Student: The target is a DUF2442 domain-containing protein from Gammaproteobacteria: MTLPKVSTVIAKPGYILVLKFTDGKTGEVCIAESLHGPLFEPLRKPENFLLAAVDDFGAVYWPLPECNHTPDYAPDALYRMLG

The starting binder is a nanobody, numbered sequentially along its chain: QVQLVESGGGLVQAGGSLRLSCAASGRSFRILASGWFRQAPGKEREFVAVVIWEDGSTDYAHSVKGRFTISRDNAKNTVYLQMNSLKPEDTAVYYCAVQVELPGGGSRWYWGQGTQVTVSS

Predicted starting complex, target first:
């Protein structure tokens, strides 16, 4: 079986990601509990969280120009959260 | 690639209004969301407003709620920001940002060059 890949992501208020995967699976996940520590804490600001994007490998990432590291979220973890 | 052209900025007196426009152009893209951000000199970039293209839902920064309205025109791939009751604190370079779905998958944000809004007392 191949690894899950996200095809689109839309960030919504309340730390919600609206996801569509390449296999057609869709849904919403709340990742508020993940937004802690040096890498993820900056995503609590809406100006950062709203910029969720999908890279060439199907992972969700946030292009934060002020940070030295780019937060990302593994697509298989997101897939499992949808059940 | 997607290119964004912003317009509508300028100098306005406090209490006045401005309407910003941002038109997206390019080949083979679909808009997922678009928004406006702003940055005053010496300050971090600040979220202003966002609209989700599919359902038209919106969200706003607390500081502009009730005064600013974001909207979009699907046919023109254009997002607008109507700014009413402007205050000197709204002075900033305003950037439009557009999230697109690309052919072959993936999504990314594109940014305009910025347009200056100056609100005088």

Where do they meet?

Tutor: Mainly along target residues Ser7 to Pro13 and Lys45 to Asp56, a mix of strand, helix and loop. The binder covers them with its three CDR loops and part of its framework. All the structures and binding effects here are computed, not measured.

Student: Will W109R, in CDR3, let the binder engage the target more strongly?

Tutor: No, far less strongly, by prediction. Binder Trp109 rests against target Leu51 and hydrogen-bonds to the backbone of Leu51 and Ala52. With arginine, no reliable complex emerges. A flexible, charged chain is probably a poor cover for that leucine.

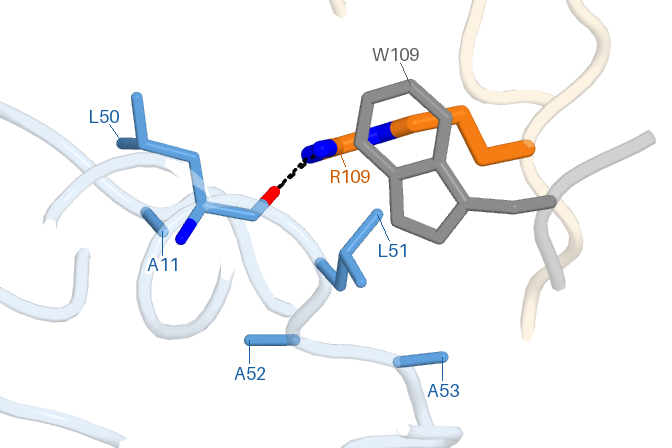
W109R near target Leu51 and Ala52, with the old side chain gray, the new one orange and target residues blue. Throughout, dashed lines are the polar contacts of just the one model drawn; some don't hold up in repeat predictions, and the text doesn't count them.

Student: Could W109Y boost binding?

Tutor: No, it is predicted to reduce it. Tyrosine still touches target Leu51 and adds Leu50, but bonds to the Leu50 backbone in place of Leu51 and Ala52. An aromatic ring seems to preserve the docking, though tryptophan's shape and donor position apparently fit better.

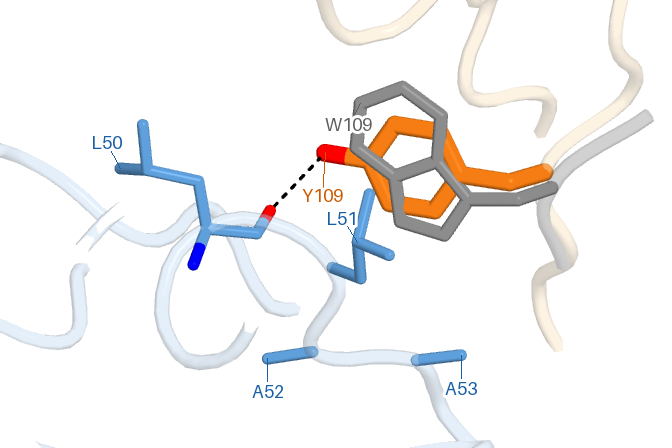
W109Y among target Leu50 to Ala53.

Student: Quick check on D59A, E101D, G106S and W109Y together: gain, loss or wash?

Tutor: A predicted loss. Binder Ala59 keeps the contact with target Pro13, the shorter Asp101 only grazes target Thr8, and Ser106 lacks glycine's backbone bond to target Ser7. Binder Tyr109 again bonds to target Leu50. W109Y loses alone too, so the others' share is unclear.

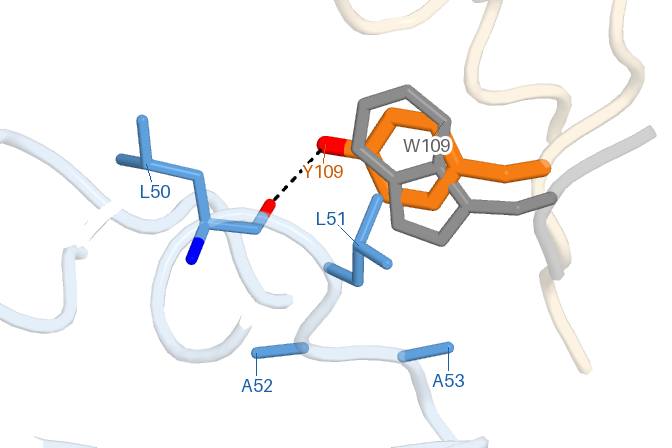
W109Y in the combined mutant, beside target Leu50 to Ala53.

Student: Evaluate L32F, E101T, G106Y and S107W together.

Tutor: Predicted affinity falls sharply, with no dependable docking. In the parent, these positions meet target Ser7, Thr8, Ile10 and Val54. Three new rings may crowd that surface, but no single mutation can be blamed.

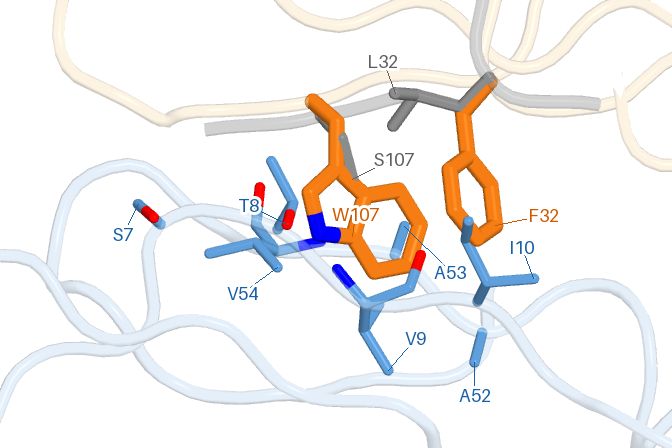
S107W and L32F laid onto the parent's pose, near target Thr8, Ile10 and Val54.

Student: Will S107Y alone strengthen the hold?

Tutor: No, the modelled hold is much weaker. Binder Ser107, in CDR3, pairs backbone to backbone with target Val54, and its hydroxyl also bonds to that backbone. Tyrosine leaves the docking uncertain, probably because a ring cannot fit where the chains run so close.

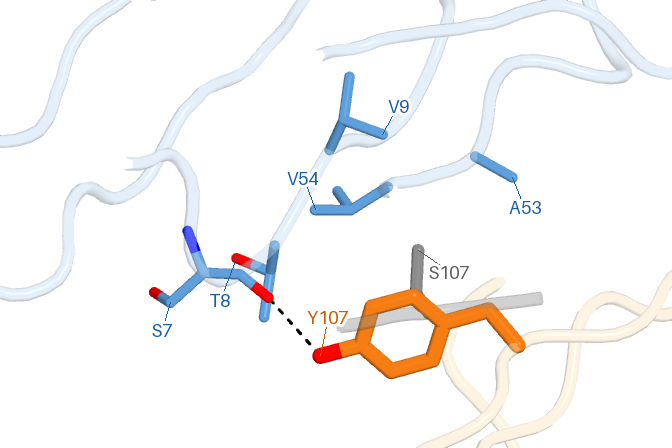
S107Y near target Thr8 and Val54.

Student: Could S107T improve binding?

Tutor: Yes, it is predicted to. Threonine keeps serine's hydrogen bonds and adds packing against target Thr8 and Val54. Its extra methyl seems to fill a small gap without displacing the hydroxyl. This mutant becomes the parent.

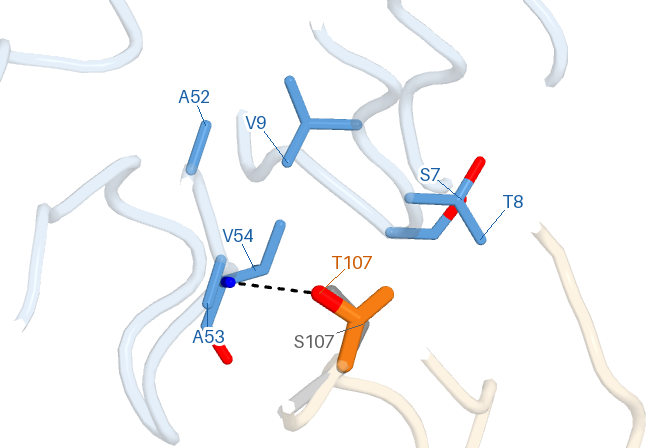
S107T beside target Thr8 and Val54.

Student: Q99F, in CDR3: gain, loss or wash?

Tutor: A large computed loss. Binder Gln99 hydrogen-bonds to the backbone of target Val9 and Ala52. Phenylalanine touches those residues, plus Ile10 and Ala53, but cannot supply the bonds. Binder Leu32 also loses target Ile10, while binder Glu101 and Thr107 lose target Thr8, suggesting that the ring pushes its neighbours away.

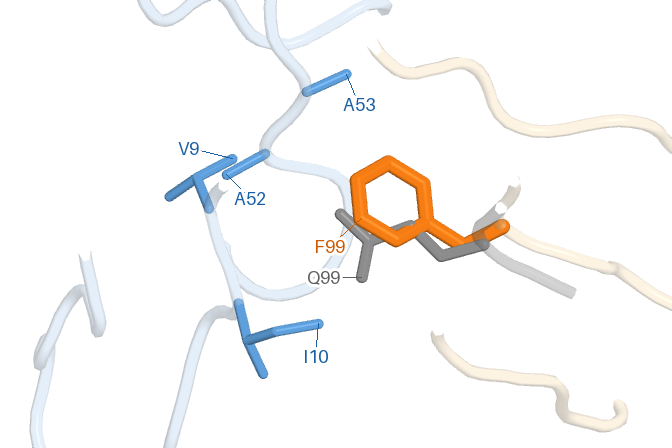
Q99F among target Val9, Ile10, Ala52 and Ala53.

Student: How does L32F, in CDR1, affect affinity?

Tutor: Expected affinity drops steeply. Leucine touches target Thr8 and Ile10, whereas phenylalanine keeps only Thr8, and binder Thr107 loses its packing against target Val54. The rigid ring may disturb the fit beyond its own position.

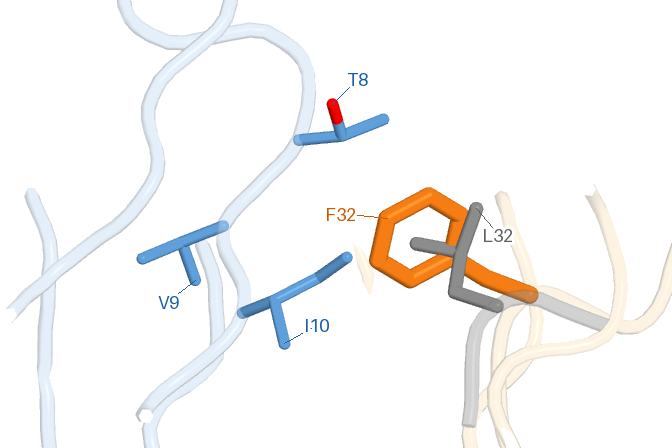
L32F beside target Thr8 and Ile10.

Student: With Thr107 in the binder, will W109R make it engage more strongly?

Tutor: No, the prediction is again far weaker, and the complex unresolved. Threonine evidently cannot make up for tryptophan's contacts with target Leu51 and Ala52.

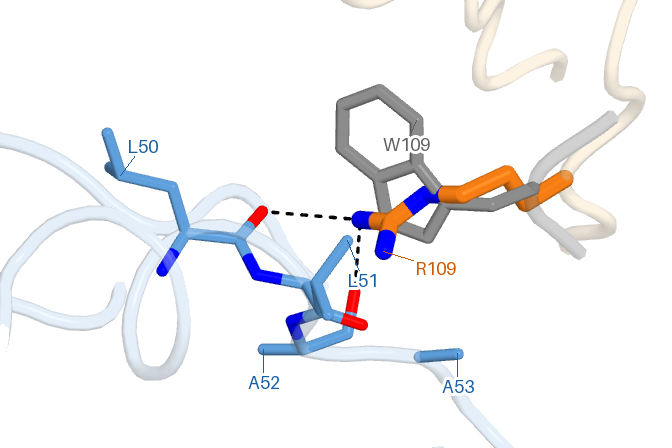
W109R near target Leu50 to Ala53.

Student: Could A33V, in CDR1, boost binding?

Tutor: Yes, it is expected to. Alanine has no lasting target contact, but valine reaches target Ile10, which binder Leu32 gives up. A compact, branched hydrophobe seems to cover the isoleucine better from here. The parent now carries S107T and A33V.

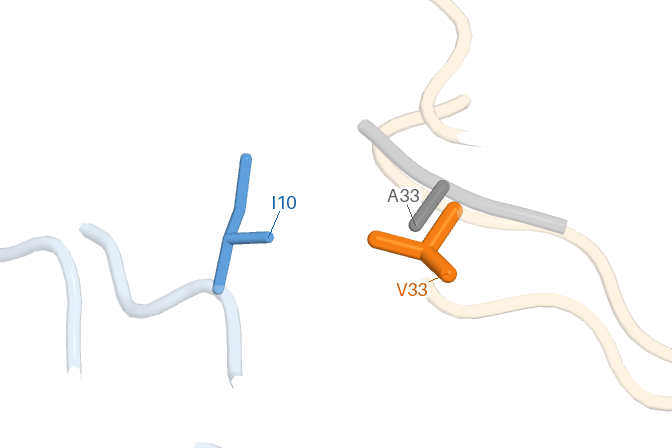
A33V beside target Ile10.

Student: Is G106N a gain, a loss or a wash?

Tutor: A heavy predicted loss. In this parent, binder Gly106 just brushes target Ser7, Val54 and Asp55. Asparagine adds a hydrogen bond to target Asp56, and binder Ile52 gains contact with target Lys12, so the contacts don't explain it. Perhaps the loop needs a backbone shape that glycine adopts most easily.

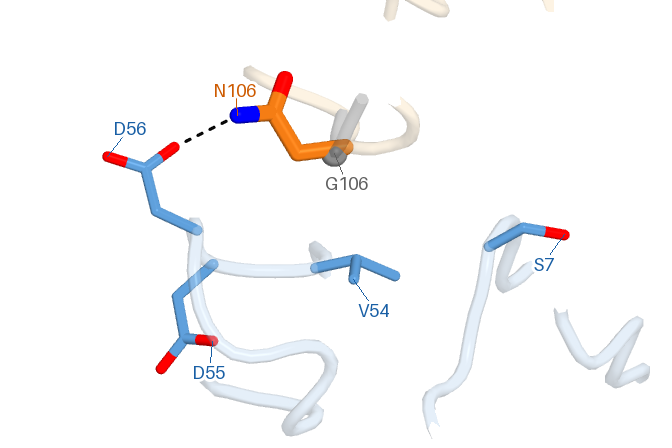
G106N near target Ser7 and Val54 to Asp56.

Student: Evaluate G105N, next door.

Tutor: There is no discernible effect on computed affinity. Glycine makes no steady contact, and asparagine bonds to the backbone of target Asp56. An exposed bond may merely replace one to water. The parent stays.

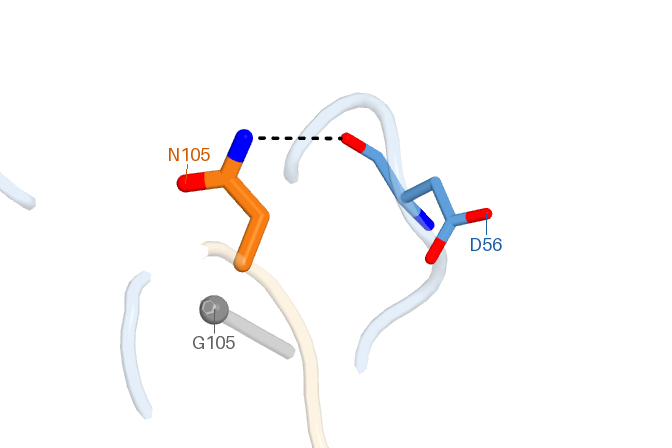
G105N beside target Asp56.

Student: Will Q99M, E101N, T107K and W109L together tighten binding?

Tutor: No, binding is predicted to be far weaker, with no trustworthy arrangement. The mutant replaces side chains that bond to the target backbone at Val9, Leu51, Ala52 and Val54, and changes a contact with Thr8. Their separate costs are unknown.

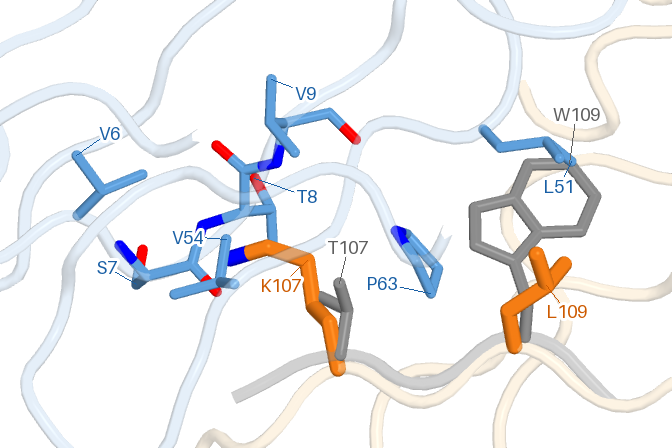
T107K and W109L laid onto the parent's pose, near target Thr8, Leu51 and Val54.

Student: Could T107W help?

Tutor: No, it is predicted to reduce binding greatly, and the binder finds no settled position. Threonine's hydroxyl and snug fit against target Thr8 and Val54 are gone. As with tyrosine, bulk is the probable trouble.

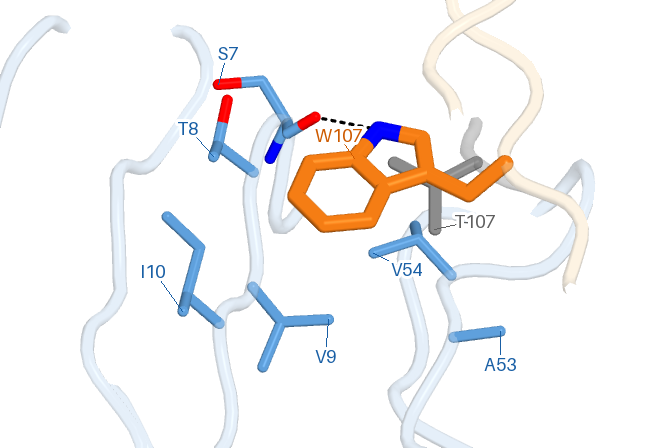
T107W near target Thr8 and Val54.

Student: And Q99V: gain, loss or wash?

Tutor: A large modelled loss, without a credible complex. Valine has no polar group for the backbone of target Val9 and Ala52. Since small and large hydrophobes both fare badly, glutamine's amide appears to be what counts.

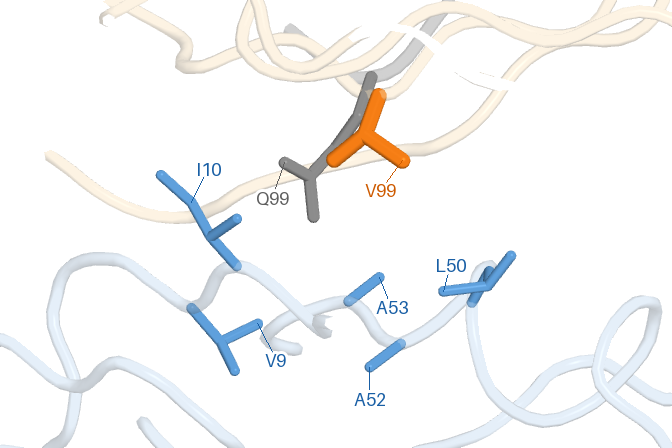
Q99V near target Val9 and Ala52.

Student: Evaluate Q99Y, E101G, T107S and R108K together.

Tutor: Predicted affinity decreases greatly. Binder Tyr99 bonds to target Val9 but not Ala52, Gly101 loses target Thr8, and Ser107 keeps its hydrogen bonds without threonine's packing. Binder Arg108 bonds to the target Val54 backbone and forms a salt bridge with Asp56; lysine does neither, despite its charge. Binder Phe37 gains target Leu50 while binder Leu32 loses Thr8, and the damage can't be apportioned.

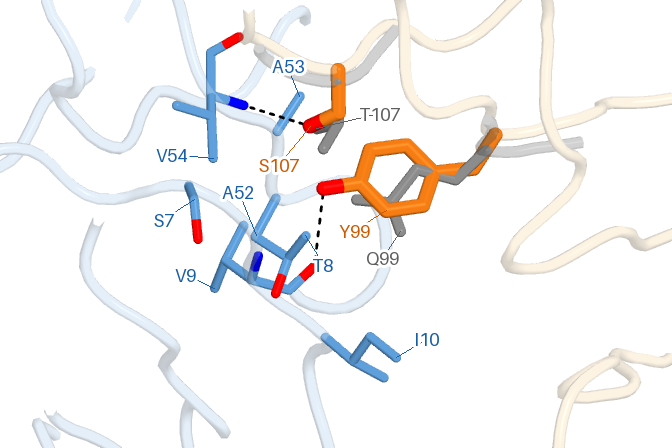
Q99Y and T107S near target Thr8, Val9, Ala52 and Val54.

Student: Will L32Y, I52V, T107P and R108K together give a stronger grip?

Tutor: No, a much weaker one is expected, and the docking is unreliable. The parent's residues here meet target Thr8, Ile10, Val54 and Asp56. Proline has neither a hydroxyl nor a backbone NH to offer Val54, making it one suspect among several.

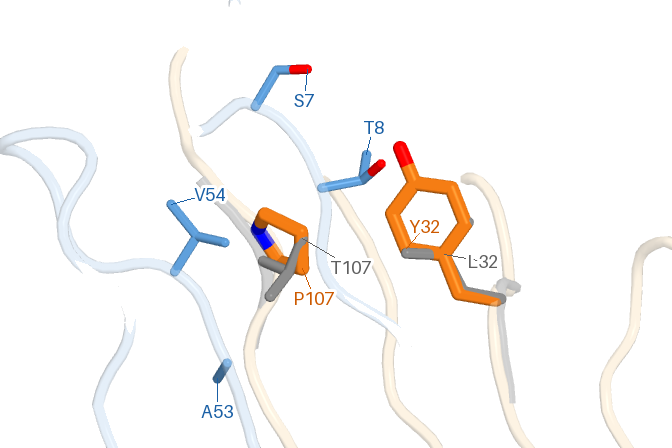
T107P and L32Y laid onto the parent's pose, near target Thr8 and Val54.

Student: Could I52Y, W53T, G104R and G105N together boost binding?

Tutor: Yes, they are predicted to. In CDR2, binder Tyr52 keeps isoleucine's contact with target Ile10 and extends to Lys12, whose long chain suits a ring. Binder positions 53 and 104 make no steady target contact before or after, and Asn105 only skims target Asp56. Binder Glu44 also ends up near the like-charged target Glu47. Tyrosine is a plausible contributor, but no mutant isolates it. All four join the parent.

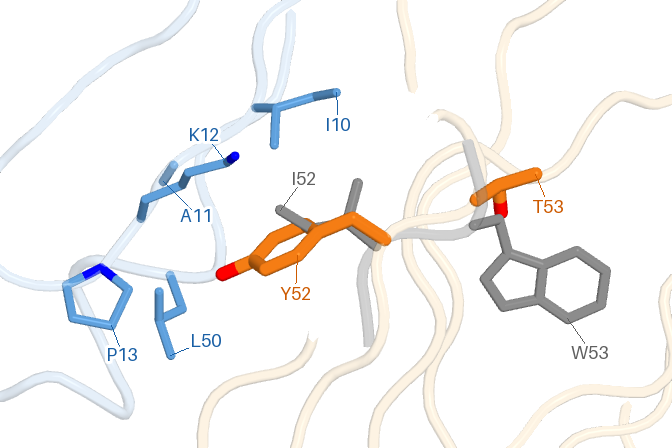
I52Y and W53T near target Ile10 to Pro13.

Student: D55Q, in CDR2: gain, loss or wash?

Tutor: A predicted wash. Binder Asp55 forms a salt bridge with target Lys12 in the starting design, but hardly reaches it in this parent. Glutamine makes no lasting contact, so little seems lost. Aspartate stays.

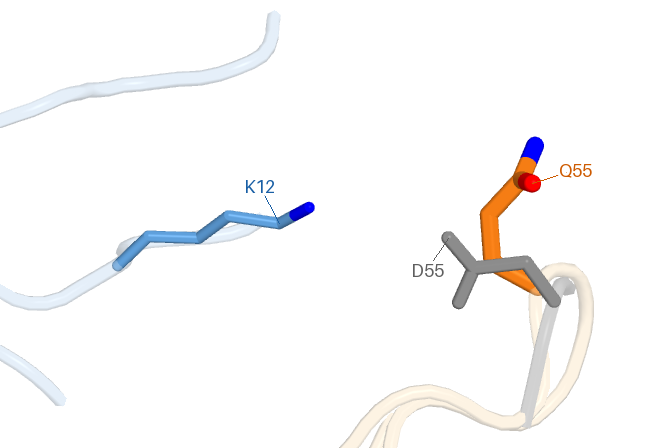
D55Q near target Lys12.

Student: Which design is best overall?

Tutor: The one carrying A33V, I52Y, W53T, G104R, G105N and S107T. It has a confidently modelled interface and is predicted to bind far better than the start: QVQLVESGGGLVQAGGSLRLSCAASGRSFRILVSGWFRQAPGKEREFVAVVYTEDGSTDYAHSVKGRFTISRDNAKNTVYLQMNSLKPEDTAVYYCAVQVELPRNGTRWYWGQGTQVTVSS

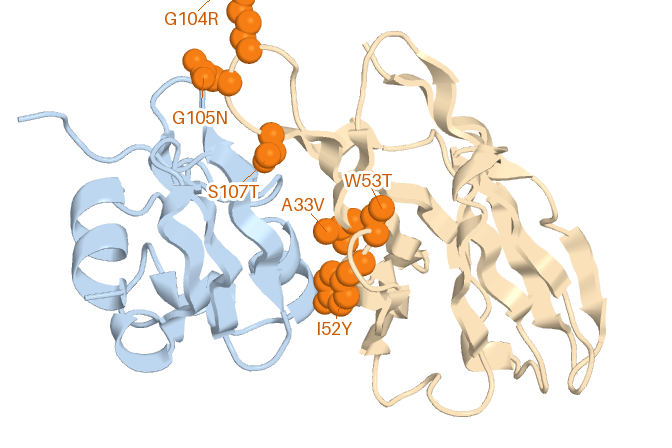
The final complex, target pale blue and binder pale orange, with side chains that differ from the start as orange spheres.

Student: So what does this target want from a binder?

Tutor: The predictions favor precise hydrogen bonds to its backbone, surrounded by close packing. In CDR3, that means Gln99's amide for target Val9 and Ala52, Thr107's hydroxyl and methyl for target Val54 and Thr8, and Trp109's ring for target Leu51 and Ala52. They favor binder Leu32 against target Thr8 and binder Val33 against target Ile10, with binder Tyr52 a less certain asset. The framework's Phe37, Phe47 and Trp111 cover the target helix, and its Glu44 pairs with target Lys45, though none is tested by mutation.

On the binder, they disfavor rings at 32 and 107, hydrophobes at 99, arginine or tyrosine at 109, and asparagine in place of Gly106. Positions 55 and 105 look tolerant. An added contact is no guarantee of a gain, especially when it costs a bond to the target's backbone.